# Side-chain replacements in a minibinder against a bacterial glycosyl transferase family 28 protein

The target was a bacterial glycosyl transferase family 28 C-terminal domain-containing protein.

Target sequence: MIFVVLGTHELPFTRLLREVEKQIISGNIKEEVIVQQGHTPYESPHMNMMTFTSYEEMERLYREASMIITHGGTGSITTGAKMGKKMIAAPRLMKYGEHNDDHQLEIVQQFEKTGHILAWYENEDFSEVLKKAKQFEPVPFVSGNDEIISIVRSFIDKHA

Starting binder sequence: DDDERSAERLKDALILSAETLEEMEENLREYREIVERHFGAGSPAARLFGEIADRALAQARSYYRDYYDR

Modelled complex:
Amino acid sequence: MIFVVLGTHELPFTRLLREVEKQIISGNIKEEVIVQQGHTPYESPHMNMMTFTSYEEMERLYREASMIITHGGTGSITTGAKMGKKMIAAPRLMKYGEHNDDHQLEIVQQFEKTGHILAWYENEDFSEVLKKAKQFEPVPFVSGNDEIISIVRSFIDKHA
Amino acid sequence: DDDERSAERLKDALILSAETLEEMEENLREYREIVERHFGAGSPAARLFGEIADRALAQARSYYRDYYDR
């Protein structure tokens, strides 16, 4: 099953849901699609919609998903990355009324650069990103704690 | 410039260390304590690390603002 995560932001992200629905109708997505829509008002006979659910149910859906499609929220991305999940992230953009600024663009670009996710940017063909996803192997998530320890050790050594 | 690079590096590592803002803040507090134990809490080195950590945290918090708006 494919899990779609829109997070908790109050502004709508209908642009992503319309695109996912389009891919279902065109036959590019054949798996069951479950959507955590949050505050986004959207209805579809092709997708199982929920507004919010328990932490336990969110974790279950993440673990069962063959692929995650998510907004550009750091928490949503890191949750899936820790589980080794294949993910496509789409940044919410201010010009579409999806966010109060464009900071999710920076978040998505960062995680794409490190190889943890695939990105869907505006003006890109989502079907091409889906094709990439079939062969995409995310870089294994390594906790930032090891890097923090390295930074602390270097600081202590430098100032000893 | 070295402090700015250290803060940027620490910011990136903090973002990859935690799923929540609260977890990230707690992780950073623990590492500040390690530095303070090593040099002494009032020492110039501990104060410098505190400045680097504060800057890194301020930058990293923006990455969590959408997920943790309560």
């Amino acid at each position: 099953m494919i899990f779609v995560v829109l997070g908790t932001h109050e502004l709508p992200f209908t642009r992503l849901l319309r695109e996912v629905e389009k891919q279902i109708i065109s036959g590019n997505i054949k798996e069951e699609v479950i959507v955590q829509q949050g505050h986004t008002p959207y209805e579809s006979p092709h997708m199982n919609m929920m507004t919010f659910t328990s932490y336990e149910e969110m974790e279950r859906l993440y673990r069962e998903a063959s692929m995650i499609i998510t907004h550009g929220g750091t928490g949503s991305i890191t949750t899936g990355a820790k589980m080794g999940k294949k993910m496509i992230a789409a940044p919410r953009l201010m010009k579409y009324g999806e966010h109060n600024d464009d900071h999710q663009l920076e978040i998505v670009q960062q995680f794409e650069k490190t190889g943890h996710i695939l990105a869907w940017y505006e003006n890109e063909d989502f079907s091409e990103v889906l094709k990439k996803a079939k062969q995409f192997e995310p870089v294994p998530f390594v906790s930032g704690n090891d890097e923090i320890i390295s930074i602390v050790r270097s600081f202590i050594d430098k100032h000893a | 410039d070295d402090d700015e690079r250290s803060a940027e590096r620490l910011k990136d590592a903090l973002i990859l260390s935690a799923e929540t803002l609260e977890e990230m803040e707690e992780n950073l507090r623990e590492y500040r304590e390690i530095v303070e134990r090593h040099f002494g809490a009032g020492s110039p080195a501990a104060r410098l690390f505190g400045e680097i950590a504060d800057r890194a945290l301020a930058q990293a918090r923006s990455y969590y603002r959408d997920y943790y708006d309560r």

All structures and binding effects were model predictions, and experiments might show something different.

## 1. A13L

A13, in the binder's first helix, lay against target E147 and I148. Its replacement with leucine was predicted to be very harmful. The binder could no longer be placed reliably, which suggested too little room for a larger side chain.

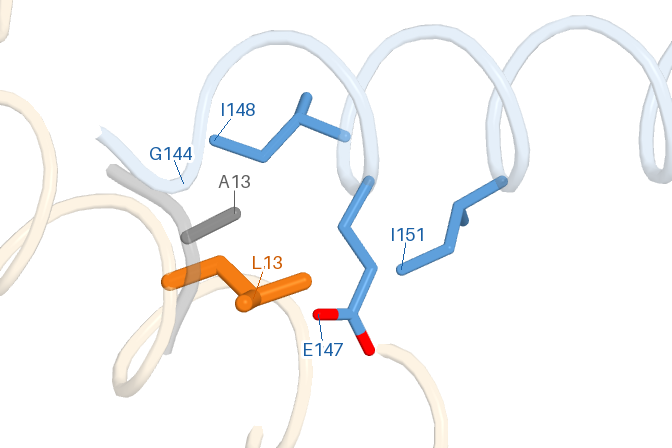
A13L near target E147 and I148, with the old side chain gray, the new one orange and target residues blue. Dashes in these pictures mark polar contacts in a single prediction; a bond that most other predictions lack is treated as absent in the text.

## 2. Y63L

Binder Y63, in the third helix, touched target T74 and I107 and made a backbone hydrogen bond to T74. With leucine the modelled interface improved, and this candidate became the running best. L63 kept the bond and rested on target I107 and Q110, while binder D12 gained contact with target T114. The smaller aliphatic side chain may have fitted this target helix better.

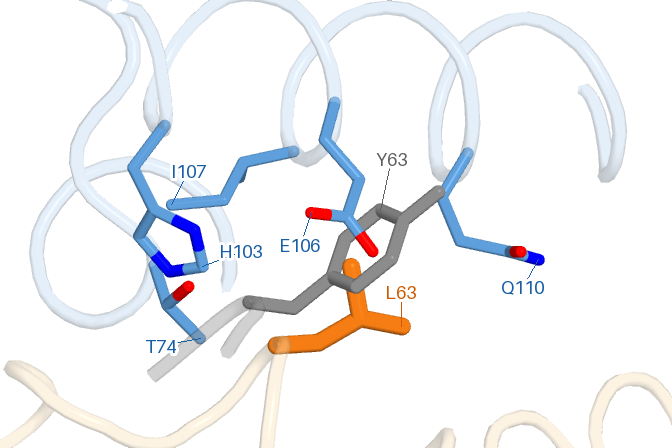
Y63L beside target T74, I107 and Q110.

## 3. L16F/S17N/Y31S/I52L

Binder L16 touched target H116 and made backbone hydrogen bonds with S143 and G144. Binder S17 met target G144 and N145, Y31 covered target I148, I149 and V152, and I52 grazed target F155. The candidate was far inferior by the score. F16 shifted to target T78, A81, K82 and F141, and S31 scarcely reached the hydrophobic patch. Losing the tyrosine ring was a plausible cause, though it was not isolated.

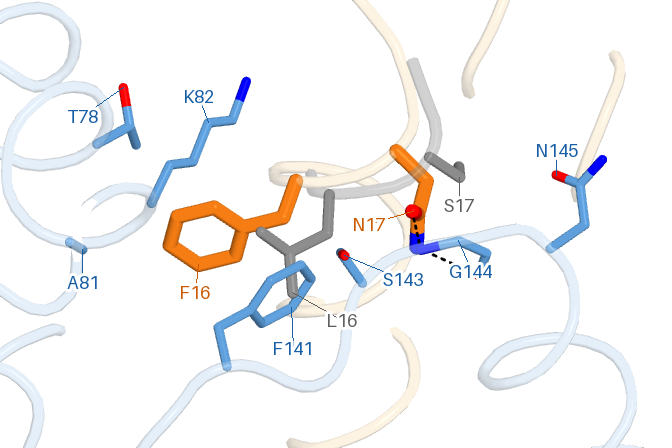
L16F/S17N near target K82, F141 and G144, with the old binder laid onto the new pose.

## 4. S17Q/S62Q

Binder S17 sat against target G144 and N145, and S62 made a backbone hydrogen bond to target H103. The candidate was predicted to bind more weakly. Q17 hydrogen-bonded to N145 and Q62 leaned on H103, but binder Y31 and F49 lost contact with target I149 and V152, respectively. The new interactions may not have repaid the lost hydrophobic packing.

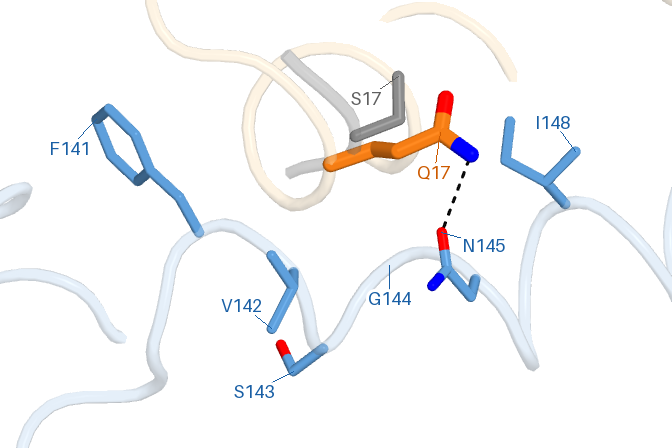
S17Q beside target G144 and N145.

## 5. Y64M

Binder Y64 rested on target T74. Methionine was computed to be unfavorable. It only brushed T74, and binder D12 lost contact with target T114, although D2 gained a salt bridge to target K158. In this pose, the flexible chain probably could not reproduce the ring's packing.

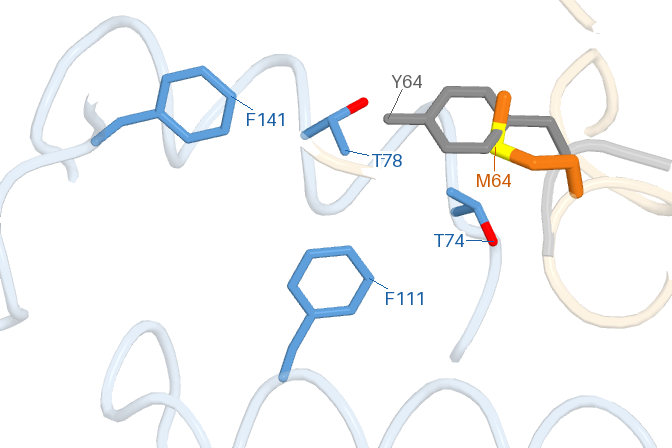
Y64M with target T74, T78, F111 and F141.

## 6. L10F/D12I/L16I/L48I

Binder L10 touched target I148, while D12 hydrogen-bonded to target Q110 and paired with K113. Binder L16 engaged target H116, S143 and G144, and L48 met target F155 and H159. The modelled interface deteriorated sharply, leaving no dependable pose. Crowding or lost polar bonds could have contributed, but the effects were inseparable.

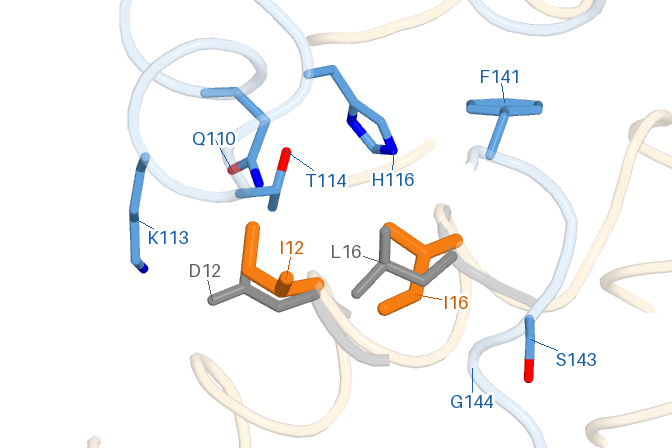
L16I/D12I laid onto the earlier pose, near target Q110, K113 and H116.

## 7. L63E/Y67T

Binder L63 contacted target I107 and Q110, and Y67 covered target T74 and G75. The pair was computed to be highly unfavorable. No reliable complex emerged, perhaps because a charge was placed against nonpolar I107 while an aromatic contact was removed.

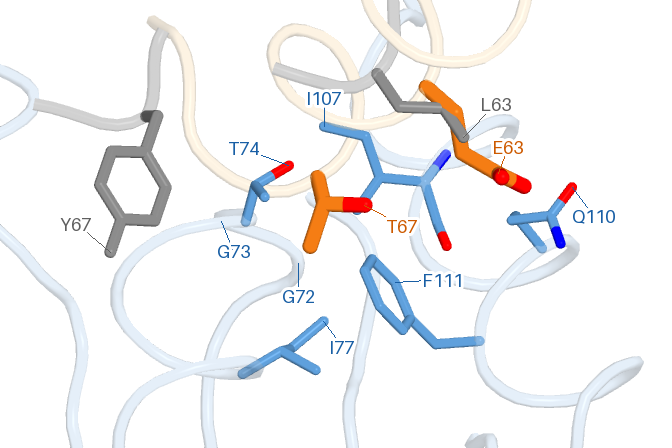
L63E/Y67T laid onto the earlier pose, near target T74, I107 and Q110.

## 8. S17Y/F39Y

Binder S17 adjoined target G144 and N145, while F39 nestled against target F155, I156 and H159. Much weaker binding was predicted, and the binder's placement became uncertain. A ring at position 17 may have been too bulky, or the added hydroxyl at 39 costly to bury.

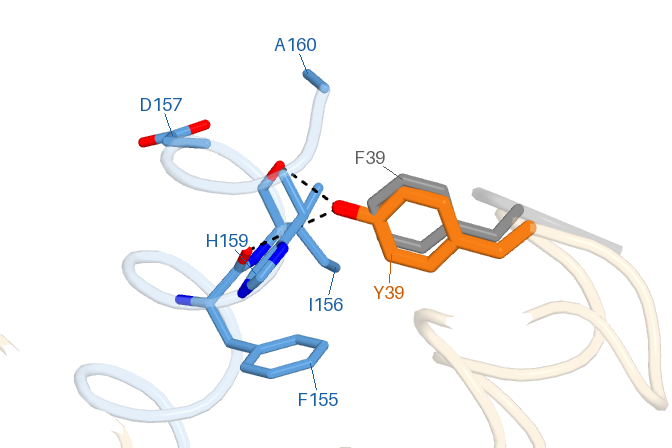
F39Y beside target F155, I156 and H159.

## 9. D12F/L16F/A45P/L63F

Binder D12 engaged target Q110, K113 and T114, and L16 met target H116, S143 and G144. Binder A45 touched target H159, and L63 lay on target I107 and Q110. By the score, this candidate was greatly inferior. F12 and F16 both reached target F111, but their predecessors' polar bonds vanished, as did the salt bridge from binder R9 to target E147. The added rings may have displaced the first helix.

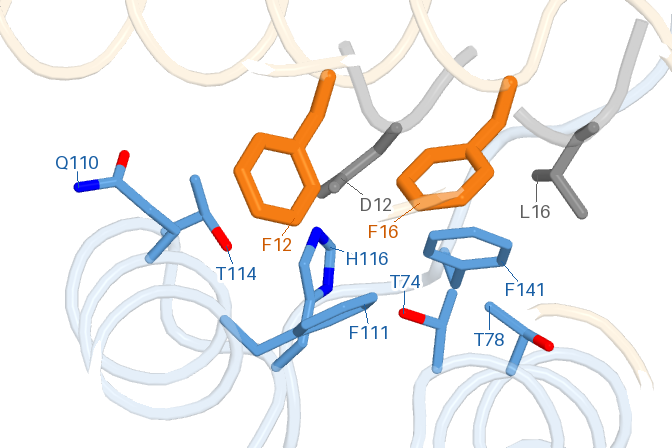
L16F/D12F near target F111, T114 and F141, with the old binder laid onto the new pose.

## 10. L14F/S62A

Binder L14 touched target I148, and S62 made a backbone hydrogen bond to target H103. Together the replacements were predicted to be very harmful. Both interactions persisted, so the contacts did not explain the result.

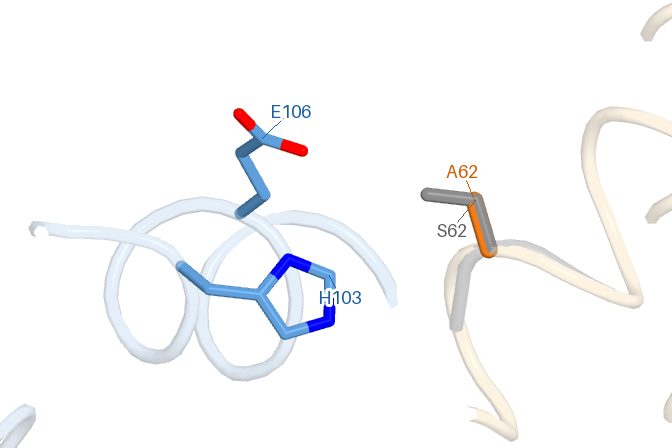
S62A beside target H103 and E106.

## 11. E8D/A13V/E19D/Y67H

Binder E8 paired with target K113, A13 faced target E147 and I148, E19 touched target K82, and Y67 covered target T74 and G75. The modelled interface deteriorated severely, with no trustworthy placement. As with A13L, crowding at position 13 was plausible, although the other replacements could also have mattered.

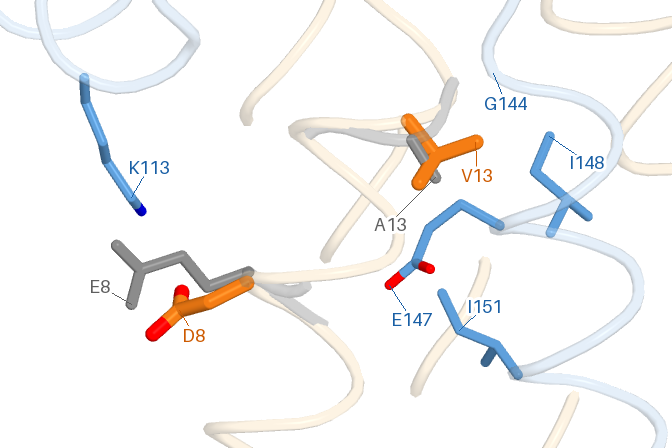
A13V/E8D laid onto the earlier pose, near target K113, E147 and I148.

## 12. A18G

A18, in a binder loop, only grazed target F141. Glycine was computed to be unfavorable. Binder D66 gained a hydrogen bond to target H103, but S62 lost its own, and S17 left target G144. Added flexibility may have unsettled the loop and shifted the binder.

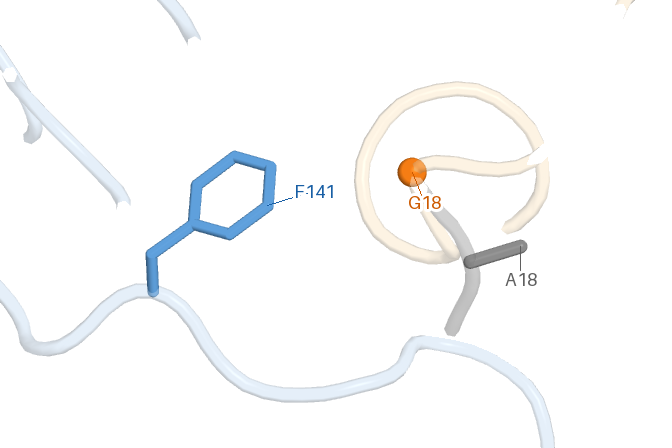
A18G beside target F141.

## 13. H38V

H38, in the binder's second helix, leaned on target I156. Valine was predicted to be harmless but offered no clear gain, so it was not retained. It kept that contact, suggesting that packing there did not require histidine's ring.

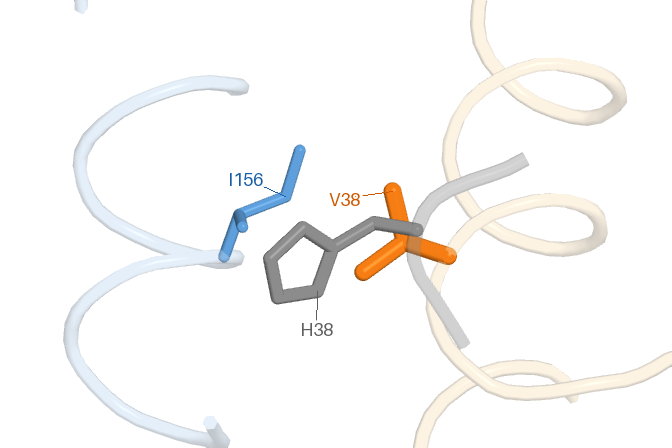
H38V beside target I156.

## 14. R65T/D69H

Binder R65 formed a salt bridge with target D101 and touched H103, while D69 made a backbone hydrogen bond to target T8. The candidate was predicted to bind far more weakly, and its pose was unreliable. Threonine could not supply the salt bridge, a possible cause that was not tested alone.

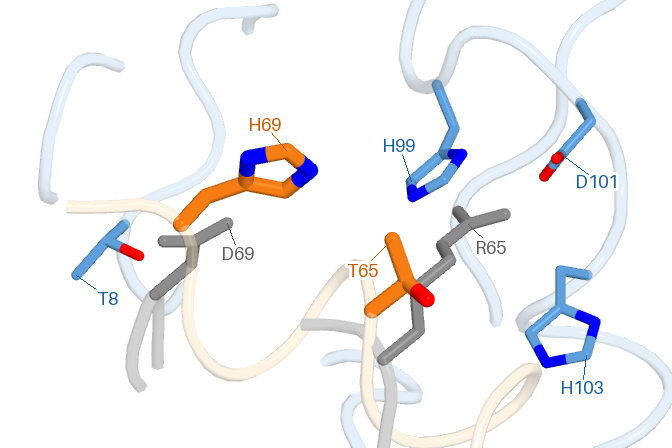
D69H/R65T with target T8, H99, D101 and H103.

## 15. D2E/D12W/L48E/S62Y

Binder D2 had no stable contact, and D12 engaged target Q110, K113 and T114. Binder L48 touched target F155 and H159, and S62 made a backbone hydrogen bond to target H103. This candidate was superior by the score and became the running best.

E2 formed a salt bridge with target K158, and W12 lay across target E106 and Q110. E48 stayed on F155 while hydrogen-bonding to H159, and Y62 rested on target D101 and H103, hydrogen-bonding to D101. Binder K11 exchanged a like-charge approach to target K113 for a salt bridge with E106, whereas binder E8 lost its bridge to K113 and came near E106. Broader aromatic packing and new polar bonds probably outweighed the losses, but no single replacement could be credited.

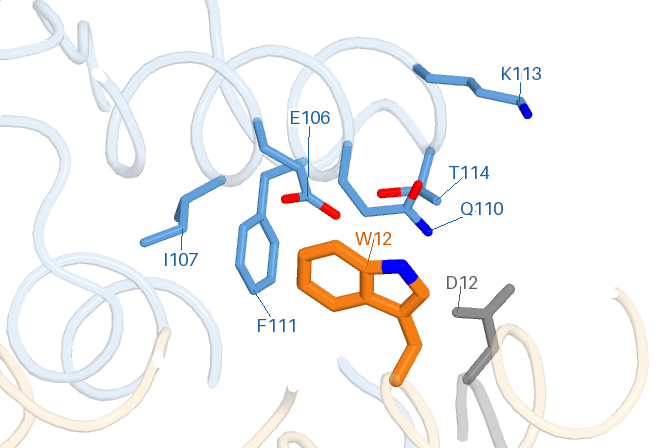
D12W with target E106, Q110 and K113.

## 16. R9E/A18G

Binder R9 paired with target E147 and touched I151, while A18 had no stable contact. The modelled interface deteriorated. E9 still reached I151 but lost the salt bridge. G18 made a backbone hydrogen bond to target K82, and binder L16 lost its bond to target G144. Charge reversal was a likely contributor, though A18G alone had also been unfavorable.

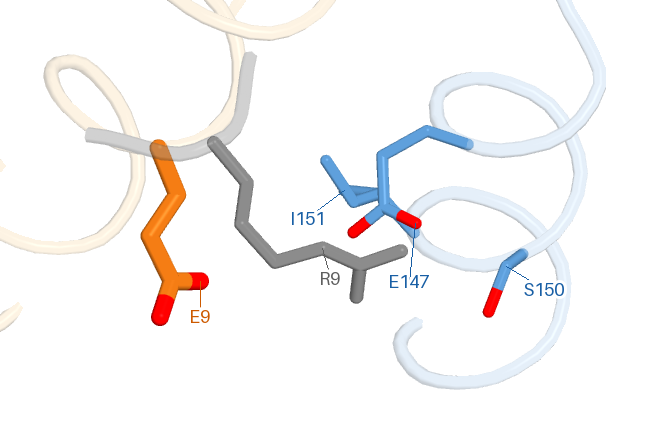
R9E beside target E147, S150 and I151.

## 17. F49L

F49, in the binder's third helix, spanned target V152 and F155. Leucine was computed to be strongly unfavorable. It reached only F155, suggesting that the larger ring was needed to fill this hydrophobic space.

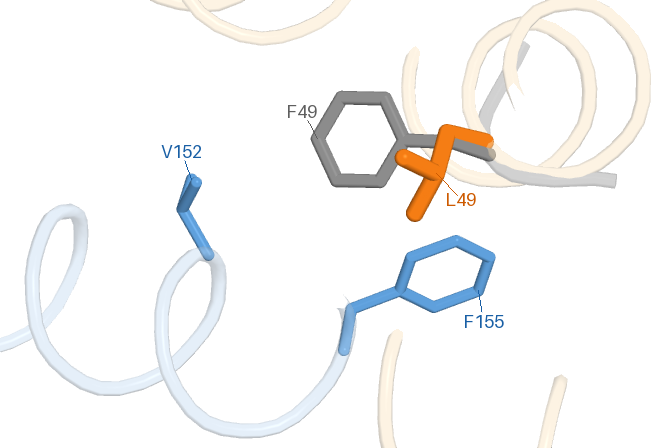
F49L beside target V152 and F155.

## 18. R9Y/L10P/Y31L/D66N

Binder R9 paired with target E147, L10 touched target I148 and I151, and Y31 covered target I148, I149 and V152. Binder D66 hydrogen-bonded to target H99, H103 and Q104. The combination was predicted to be severely harmful and gave no dependable complex. Proline may have disrupted the first helix, compounding the removal of arginine's charge.

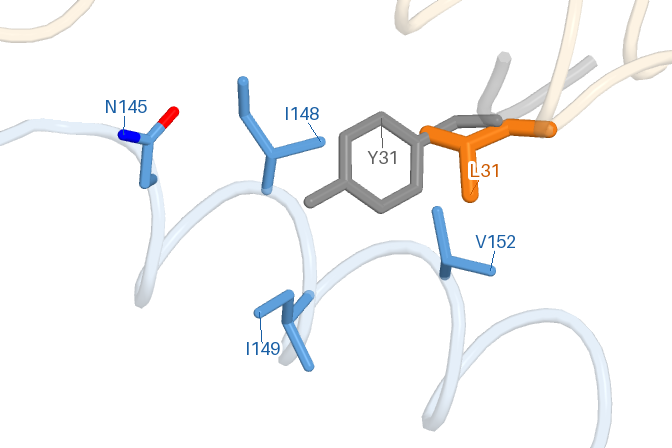
Y31L laid onto the earlier pose, near target I148, I149 and V152.

## 19. D1S/Y64M

In the running best, neither binder D1 nor Y64 contacted the target steadily. The candidate was predicted to bind more tightly and was carried forward. S1 remained free of steady contacts and M64 only brushed target T74, but binder R65 gained packing on target H103, and R70 a hydrogen bond to target T79. Unlike in candidate 5, Y64 had no packing to lose, which may explain the different outcome, although D1S could also have contributed.

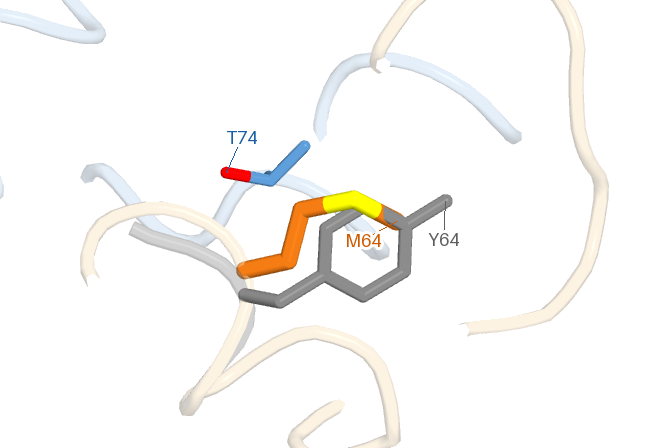
Y64M beside target T74.

## Final design and target preferences

Candidate 19 was the overall best. It carried D1S/D2E/D12W/L48E/S62Y/Y63L/Y64M, was far superior to the start by the score, and had a confidently predicted interface.

Final binder sequence: SEDERSAERLKWALILSAETLEEMEENLREYREIVERHFGAGSPAAREFGEIADRALAQARYLMRDYYDR

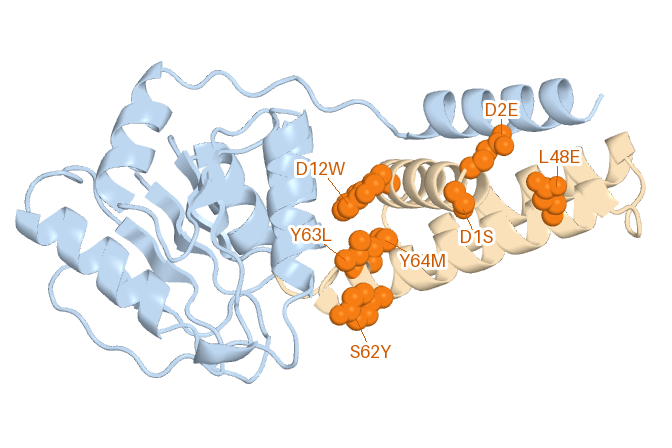
The final complex, with the target pale blue, the binder pale orange and side chains differing from the start as orange spheres.

The predictions favored hydrophobic coverage of the target helix bearing I148, I151, V152 and F155, supplied by binder L10, Y31, F39 and F49. Single replacements gave the clearest support for a large ring at binder position 49, a small side chain at 13, leucine over tyrosine at 63, and alanine over glycine at 18. Position 38 tolerated valine, and the preference at 64 appeared to depend on context.

Combined replacements gave less certain support for keeping binder R9 and R65 opposite target E147 and D101, along with binder L16, S17, D66 and Y67. E2, W12, E48 and Y62 were favored as a group. The predictions argued against added bulk at binder positions 13, 16 and 17, smaller side chains at 31 and 49, and negative charge at 9 or 63.